Changes to a nanobody against a DUF4325 domain-containing protein

The starting design is a 118-residue nanobody that sits across helices and strands of its target, a DUF4325 domain-containing protein from Sulfobacillus. All structures and effects on binding here are a prediction model's presumably reasonable guesses, not measurements.

Target sequence: MEPLIIDCAAFCHSPILGQRAQAQPLRTLLETHIAQNHPVICDFRGVEVLTSAFMDECFGQLWDHVPHDTLRTLIRVRHLNANNHAIWQFVLAHRNTASHPRHNDA

Starting design: ELQLVESGGGLVQAGGSLTVSCAASGFIISGYPLGWSRQAPGKERELVAYIAPGGTADYEDTVKGRFTISRDNAKNTLYLQMNSLKPEDTAMYYCARGKTYSDYFDYWGQGTQVTVSG

Co-folded model of the target and the binder:
Amino acid sequence: MEPLIIDCAAFCHSPILGQRAQAQPLRTLLETHIAQNHPVICDFRGVEVLTSAFMDECFGQLWDHVPHDTLRTLIRVRHLNANNHAIWQFVLAHRNTASHPRHNDA
Amino acid sequence: ELQLVESGGGLVQAGGSLTVSCAASGFIISGYPLGWSRQAPGKERELVAYIAPGGTADYEDTVKGRFTISRDNAKNTLYLQMNSLKPEDTAMYYCARGKTYSDYFDYWGQGTQVTVSG
């Protein structure tokens, strides 16, 4: 099945994705497609700023509540710029290892 | 010990074809997203091909239609078939493994050199 490609800047109507409220419609859309076993690519080309709050509300919540093999099979996030890649790793690293109590976003 | 070992690089004339391989050990590739990145001298590393555990592939526009990523789960090996090669495809080619579901990769091979002349 050919994946649905979501232009995330267009979907959220902004190149600045900083708020949990902006993330919730995207997470709901992904949950709907995951439930239908439909592959999705989230394209972040054009997203200049992507905060840990946005990433946590959408992609962190999915990582917490959807089997990891399902996420790896169905969802791809692509074209994160270098700063956004670092934030991605930070958000998901906390979920994969023991947390330190003094992390900035904790 | 996790290892990714690329092979099959070499010198090829423009318009030619080449397949590079990546043998994985220490993990089973079928459960992980995998990719091929390349780096030319003085340039940033760029991901050119990606394959999800279910087999869904994705490509950068500059290689789409010319490159094909595939895996052989029985051999625990990732491949990149490169057709219609151009001098601008000259680069060190690295295979990589993702842990999550983004373009962030946590393991890389040492690379195999592809040089396209002419």

Numbering is sequential along each chain, without an antibody scheme. In the binder's CDR3 loop, Y101 lies among target F59, W63, L71, I75, V77 and W88, while the backbone pairs with the target strand at V77. In CDR2, D58 forms salt bridges with target R76 and R78, and in CDR1, P33 rests on target R72. Each variant is made from, and compared with, the best design so far, called the parent sequence.

1. What do G54N and T56I do together in CDR2? Prediction: The variant ranks better. G54 hardly reaches target T73, whereas N54 rests against it and hydrogen bonds to its backbone. I56 keeps threonine's contact with target P3 and adds P39, a plausible match of nonpolar surfaces. Either change could be responsible, and both are carried forward.

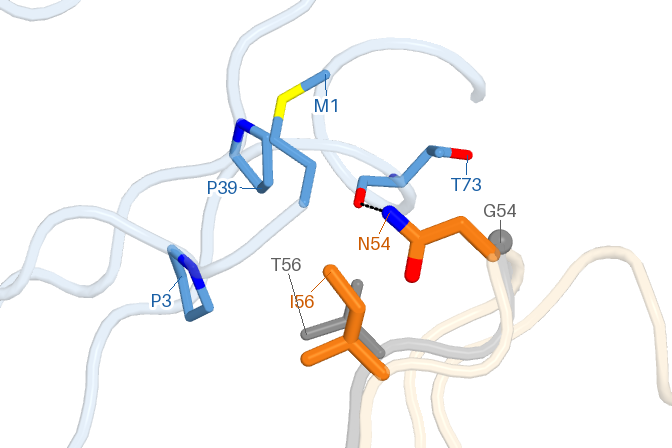
G54N and T56I beside target M1, P3, P39 and T73, with old side chains gray, new ones orange and target residues blue. These views use one predicted model apiece and draw its polar contacts as dashes; the discussion ignores those that don't recur across predictions.

2. How does D58G fare when paired with Y101N? Prediction: The pair ranks far worse, and the parent sequence stays. No reliable pose emerges, so the new contacts are unknown. Glycine cannot make the salt bridges to target R76 and R78, and asparagine lacks the ring that lay against target W63 and W88, but the effects cannot be separated.

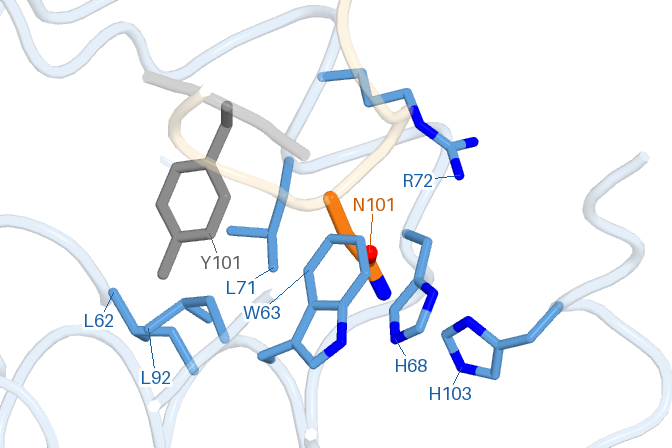
Y101N laid onto the parent's pose, near target L62, W63, L71 and L92.

3. What happens with D58Y in CDR2? Prediction: This variant is predicted to bind far more weakly and is set aside. It cannot be placed on the target with confidence. Aspartate pairs with the positive charges of target R76 and R78, a role that a bulky, neutral tyrosine probably cannot fill.

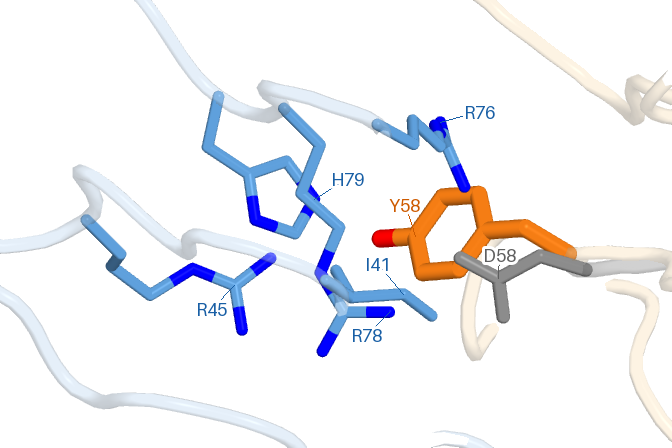
D58Y laid onto the parent's pose, near target I41, R76 and R78.

4. What is the effect of I28T in CDR1? Prediction: It outperforms the parent sequence in silico and is kept. Neither isoleucine nor the smaller, more polar threonine touches the target consistently. Elsewhere, binder D103 gains a hydrogen bond to target H85 and loses a salt bridge with target R76. These contacts do not clearly explain the gain.

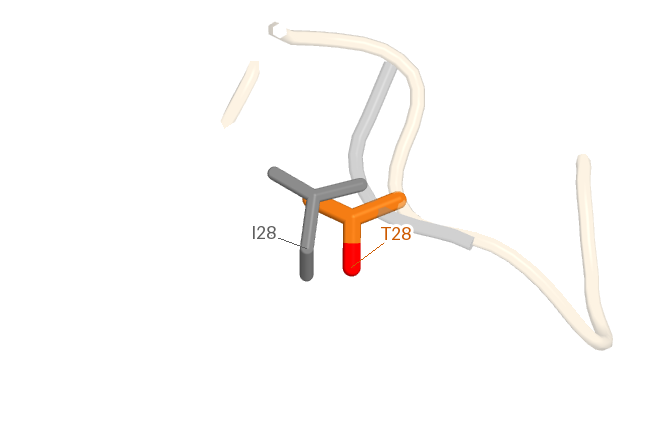
I28T, with no target residue close enough to be drawn.

5. How does S102T in CDR3 compare? Prediction: It ranks far worse and is dropped. Threonine still touches target V77 and W88 but lacks serine's hydrogen bond to W88. Binder T100 also stops packing against W88, and binder D103 loses its bond to target H85. The added methyl group may crowd a closely fitted stretch of loop.

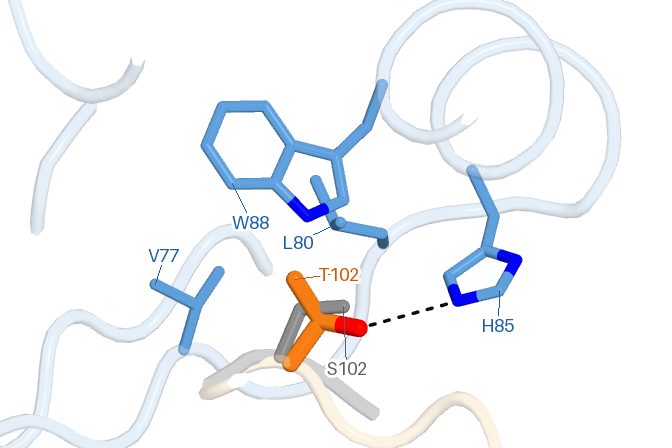
S102T with target V77, L80, H85 and W88.

6. What follows from combining D58L and S102K? Prediction: The variant underperforms by a wide margin in silico, and neither change is kept. Its pose is too uncertain to assign contacts. Leucine removes the charge that faced target R76 and R78, while lysine puts a long, positive side chain where serine met target V77 and W88. Either or both could be at fault.

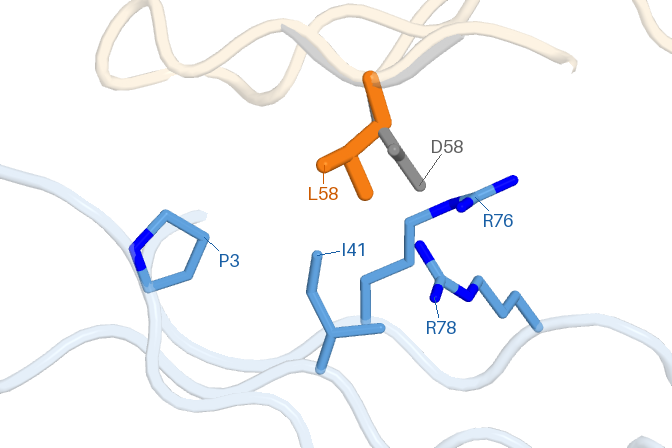
D58L laid onto the parent's pose, near target P3, I41, R76 and R78.

7. Where does S102Y rank? Prediction: It ranks far worse, so serine stays. Tyrosine reaches beyond target V77 and W88 to L80, H85, Q89 and L92. However, binder positions 100 and 102 lose their hydrogen bonds to W88, and the backbone of binder K99 loses its bond to target R72. The ring seems to gain its contacts by disturbing its neighbours.

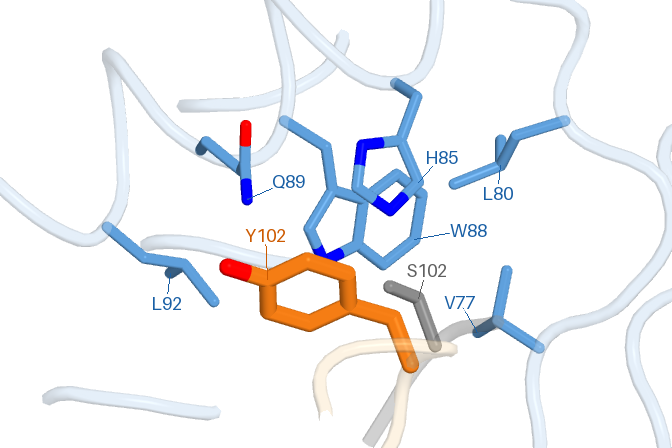
S102Y with target V77, L80, H85, W88, Q89 and L92.

8. What does D103E do in CDR3? Prediction: Binding is expected to be far weaker, and the change is discarded. Aspartate pairs backbones with target V77, touches R78, and hydrogen bonds to H85 and the backbone of H79 and L80. Glutamate stays bonded to target H85, touches L80 and forms a salt bridge with R76, but gives up those links to the target backbone. The charge is the same, so the extra length is the likely problem.

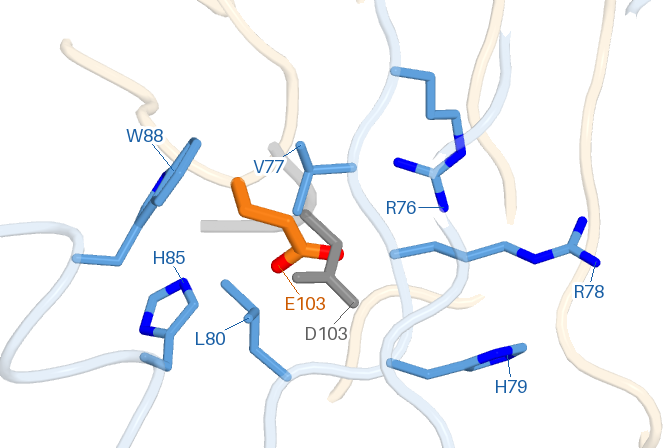
D103E with target R76, V77, H79, L80 and H85.

9. How does D58Y fare now that the parent sequence carries I28T? Prediction: It again ranks far worse, with no dependable pose, and D58 remains. The CDR1 change apparently does not make up for removing the charge that pairs with target R76 and R78.

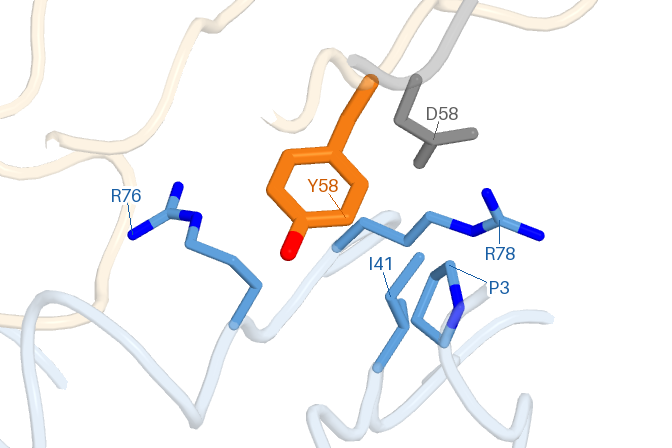
D58Y with target P3, I41, R76 and R78.

10. What comes of Y104D in CDR3? Prediction: The variant is predicted to bind more tightly and becomes the parent sequence. Tyrosine lay against target H85, W88 and Q89 and hydrogen bonded to Q89, while aspartate touches only W88. Binder D103 regains its salt bridge with target R76, and binder S102 moves its hydrogen bond from target W88 to the V77 backbone. Binder E60 loses a salt bridge with target R45, and binder T100 its packing against W88. The benefit may lie in how the loop settles along the target strand.

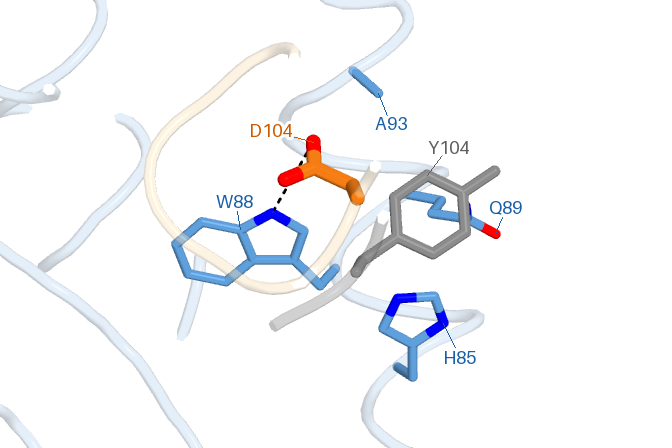
Y104D with target H85, W88, Q89 and A93.

11. How does the design respond to Y101Q? Prediction: It underperforms heavily in silico, so tyrosine stays. Glutamine keeps the backbone pairing with target V77, still touches W63, L71 and I75, and hydrogen bonds to the L71 backbone, but loses F59 and W88. A polar amide is probably a poor match for this largely hydrophobic pocket.

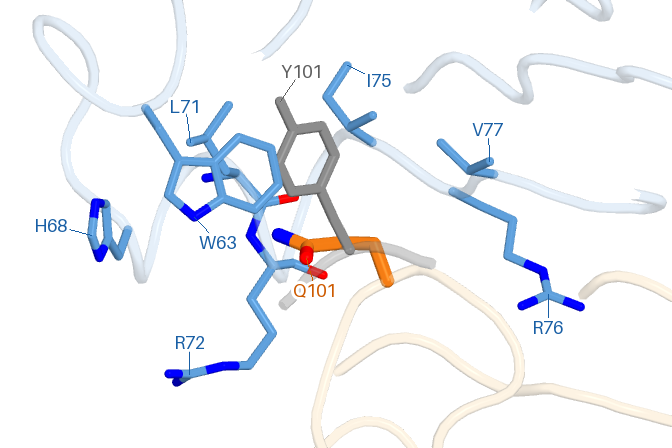
Y101Q with target W63, L71, R72, I75 and V77.

12. What about Y101F, which removes the ring's hydroxyl group? Prediction: It ranks worse and is not kept. Phenylalanine occupies much the same pocket, adding contact with target L62, but cannot make tyrosine's hydrogen bond to the backbone of target F59. Binder K99 and T100 also lose their bonds to target R72 and W88, respectively, so the cost may extend beyond the hydroxyl itself.

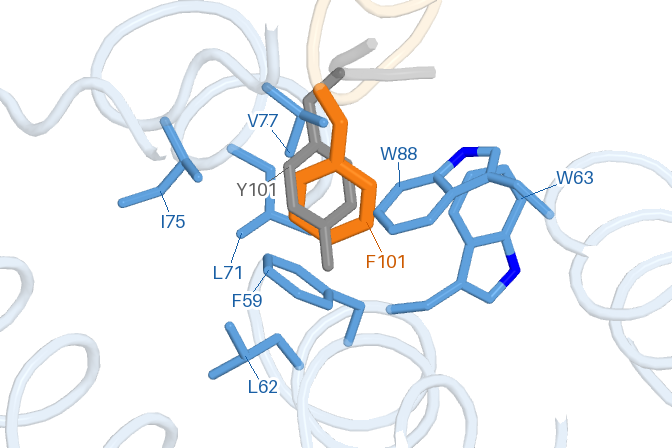
Y101F with target F59, L62, W63, L71, I75 and W88.

13. How does Y101M compare? Prediction: It ranks about the same, and the parent sequence is retained. Methionine loses target F59 but lies against W63, L71, I75 and W88 and keeps the backbone pairing with V77. Binder D104 trades its contact with W88 for hydrogen bonds to target H85 and Q89. A flexible, nonpolar chain seems able to fit here without a ring or a hydroxyl.

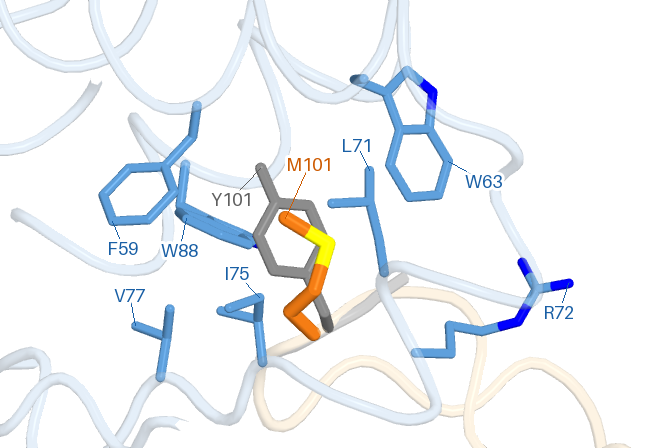
Y101M with target F59, W63, L71, I75 and W88.

14. What happens when T100D accompanies Y101F? Prediction: The pair is predicted to bind more weakly and is dropped. D100 retains threonine's contacts with target W63 and L92 and its hydrogen bond to W88, and now packs against W88 too. F101 fills the pocket without the bond to target F59. Y101F alone also ranks worse, so T100D brings no evident rescue, and its own effect is unclear.

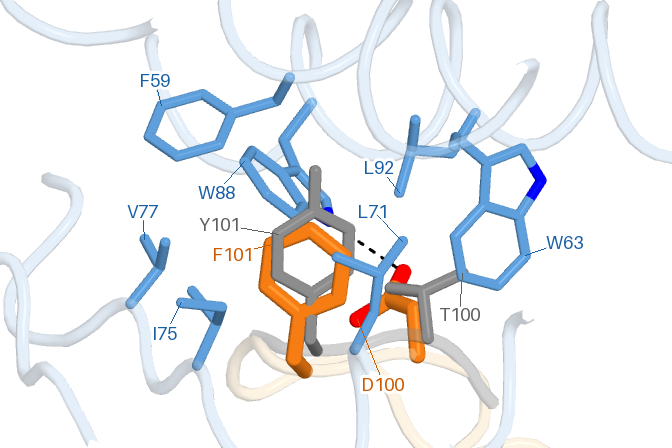
T100D and Y101F with target F59, W63, L71, W88 and L92.

15. What is the result of Y101D? Prediction: It ranks far worse and is rejected. Aspartate touches target W63 and W88 and hydrogen bonds to the latter, but loses F59, L71, I75 and the backbone pairing with V77. Taking a charge out of water and placing it among nonpolar residues is probably costly.

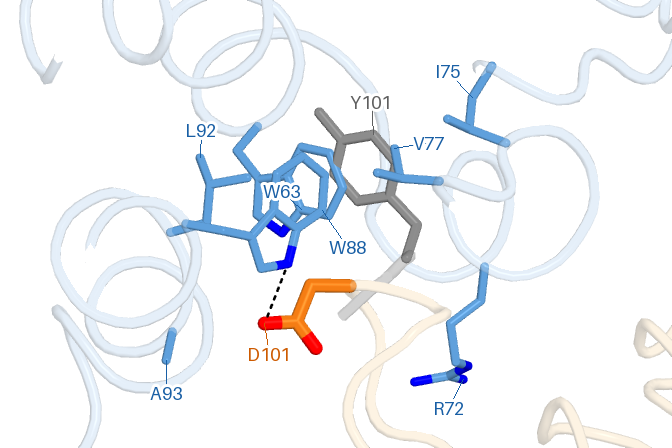
Y101D with target W63, I75, V77 and W88.

16. How does D104S fare? Prediction: It greatly underperforms in silico, and aspartate stays. Serine exchanges the contact with target W88 for a hydrogen bond to Q89, while binder S102 switches its bond from the target V77 backbone back to W88. Aspartate may help hold the loop's arrangement, though these modest shifts do not fully explain so large a drop.

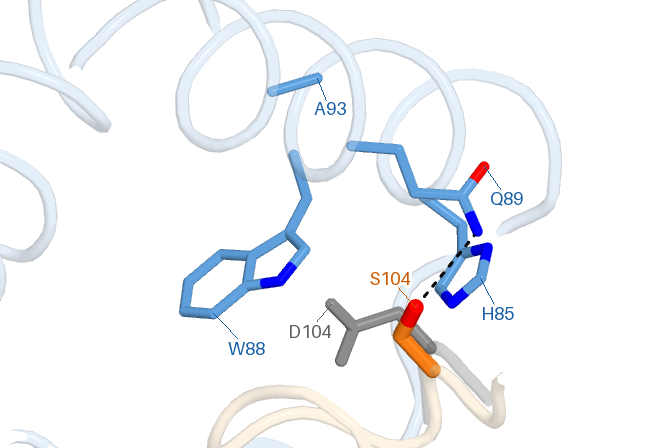
D104S with target H85, W88, Q89 and A93.

17. What does T100Y do in CDR3? Prediction: The variant is predicted to bind far more weakly and is set aside. Threonine's contacts with target W63, L92 and W88 give way to contact with R72 alone. Binder K99 loses its backbone bond to R72, and binder Y101 no longer pairs with target V77. The larger side chain probably pushes the loop out of position.

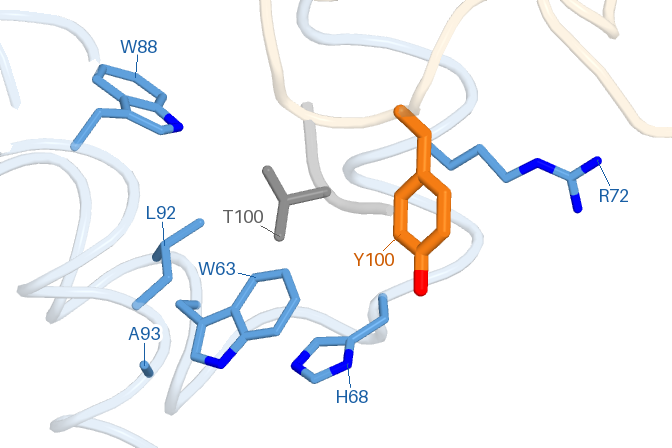
T100Y with target W63, R72, W88 and L92.

18. Where does Y101G rank? Prediction: It ranks worse, leaving the parent sequence in place. Glycine gives up all of tyrosine's pocket contacts, but its backbone still pairs with target V77 and gains a bond to target R76. The drop is smaller than with glutamine or aspartate, suggesting that a vacant pocket costs less than a strongly polar occupant.

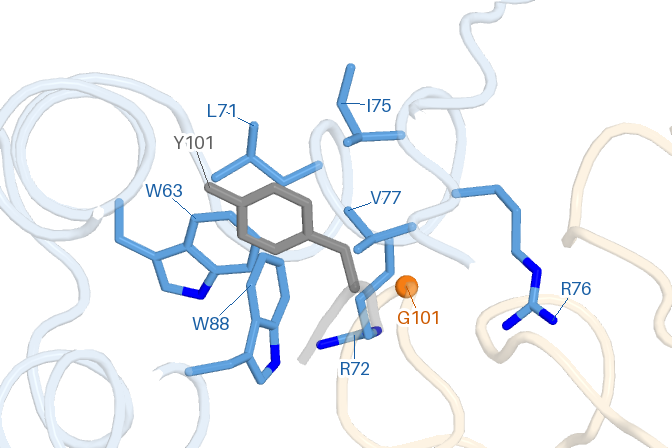
Y101G with target W63, L71, I75, R76, V77 and W88.

The best design overall is variant 10, which carries I28T, G54N, T56I and Y104D. It ranks far better than the starting design, and its interface is predicted with confidence.

Final sequence: ELQLVESGGGLVQAGGSLTVSCAASGFTISGYPLGWSRQAPGKERELVAYIAPNGIADYEDTVKGRFTISRDNAKNTLYLQMNSLKPEDTAMYYCARGKTYSDDFDYWGQGTQVTVSG

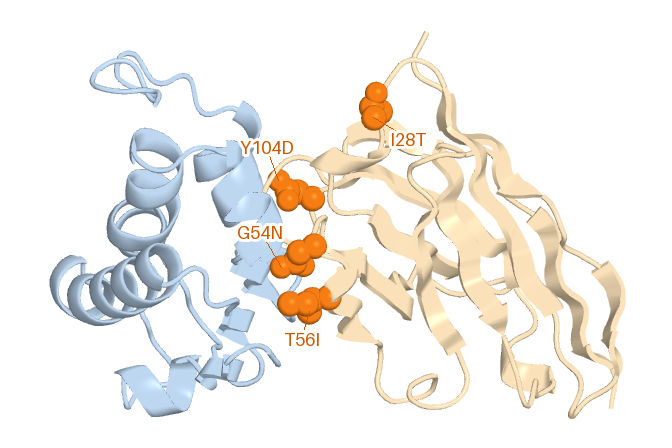
The whole final complex, with the target pale blue, the binder pale orange and side chains that differ from the start as orange spheres.

For this target, the predictions favor a CDR3 that pairs with the strand at target V77 and fills the pocket lined by target F59, W63, L71, I75 and W88. At binder position 101, tyrosine and methionine serve about equally, phenylalanine and glycine less well, and glutamine and aspartate far less well. Around it, they favor short, polar binder residues: T100, S102, D103 and D104.

In CDR2, the predictions favor the negative charge of D58 opposite target R76 and R78. They also favor N54 and I56, tested only as a pair, which offer an amide to the backbone of target T73 and a nonpolar surface to target P3 and P39. Binder T28 is preferred without an evident direct contact.

The predictions argue against removing the acid at binder position 58, putting tyrosine at 100 or serine at 104, and enlarging 102 or 103, where even one added carbon ranks far worse.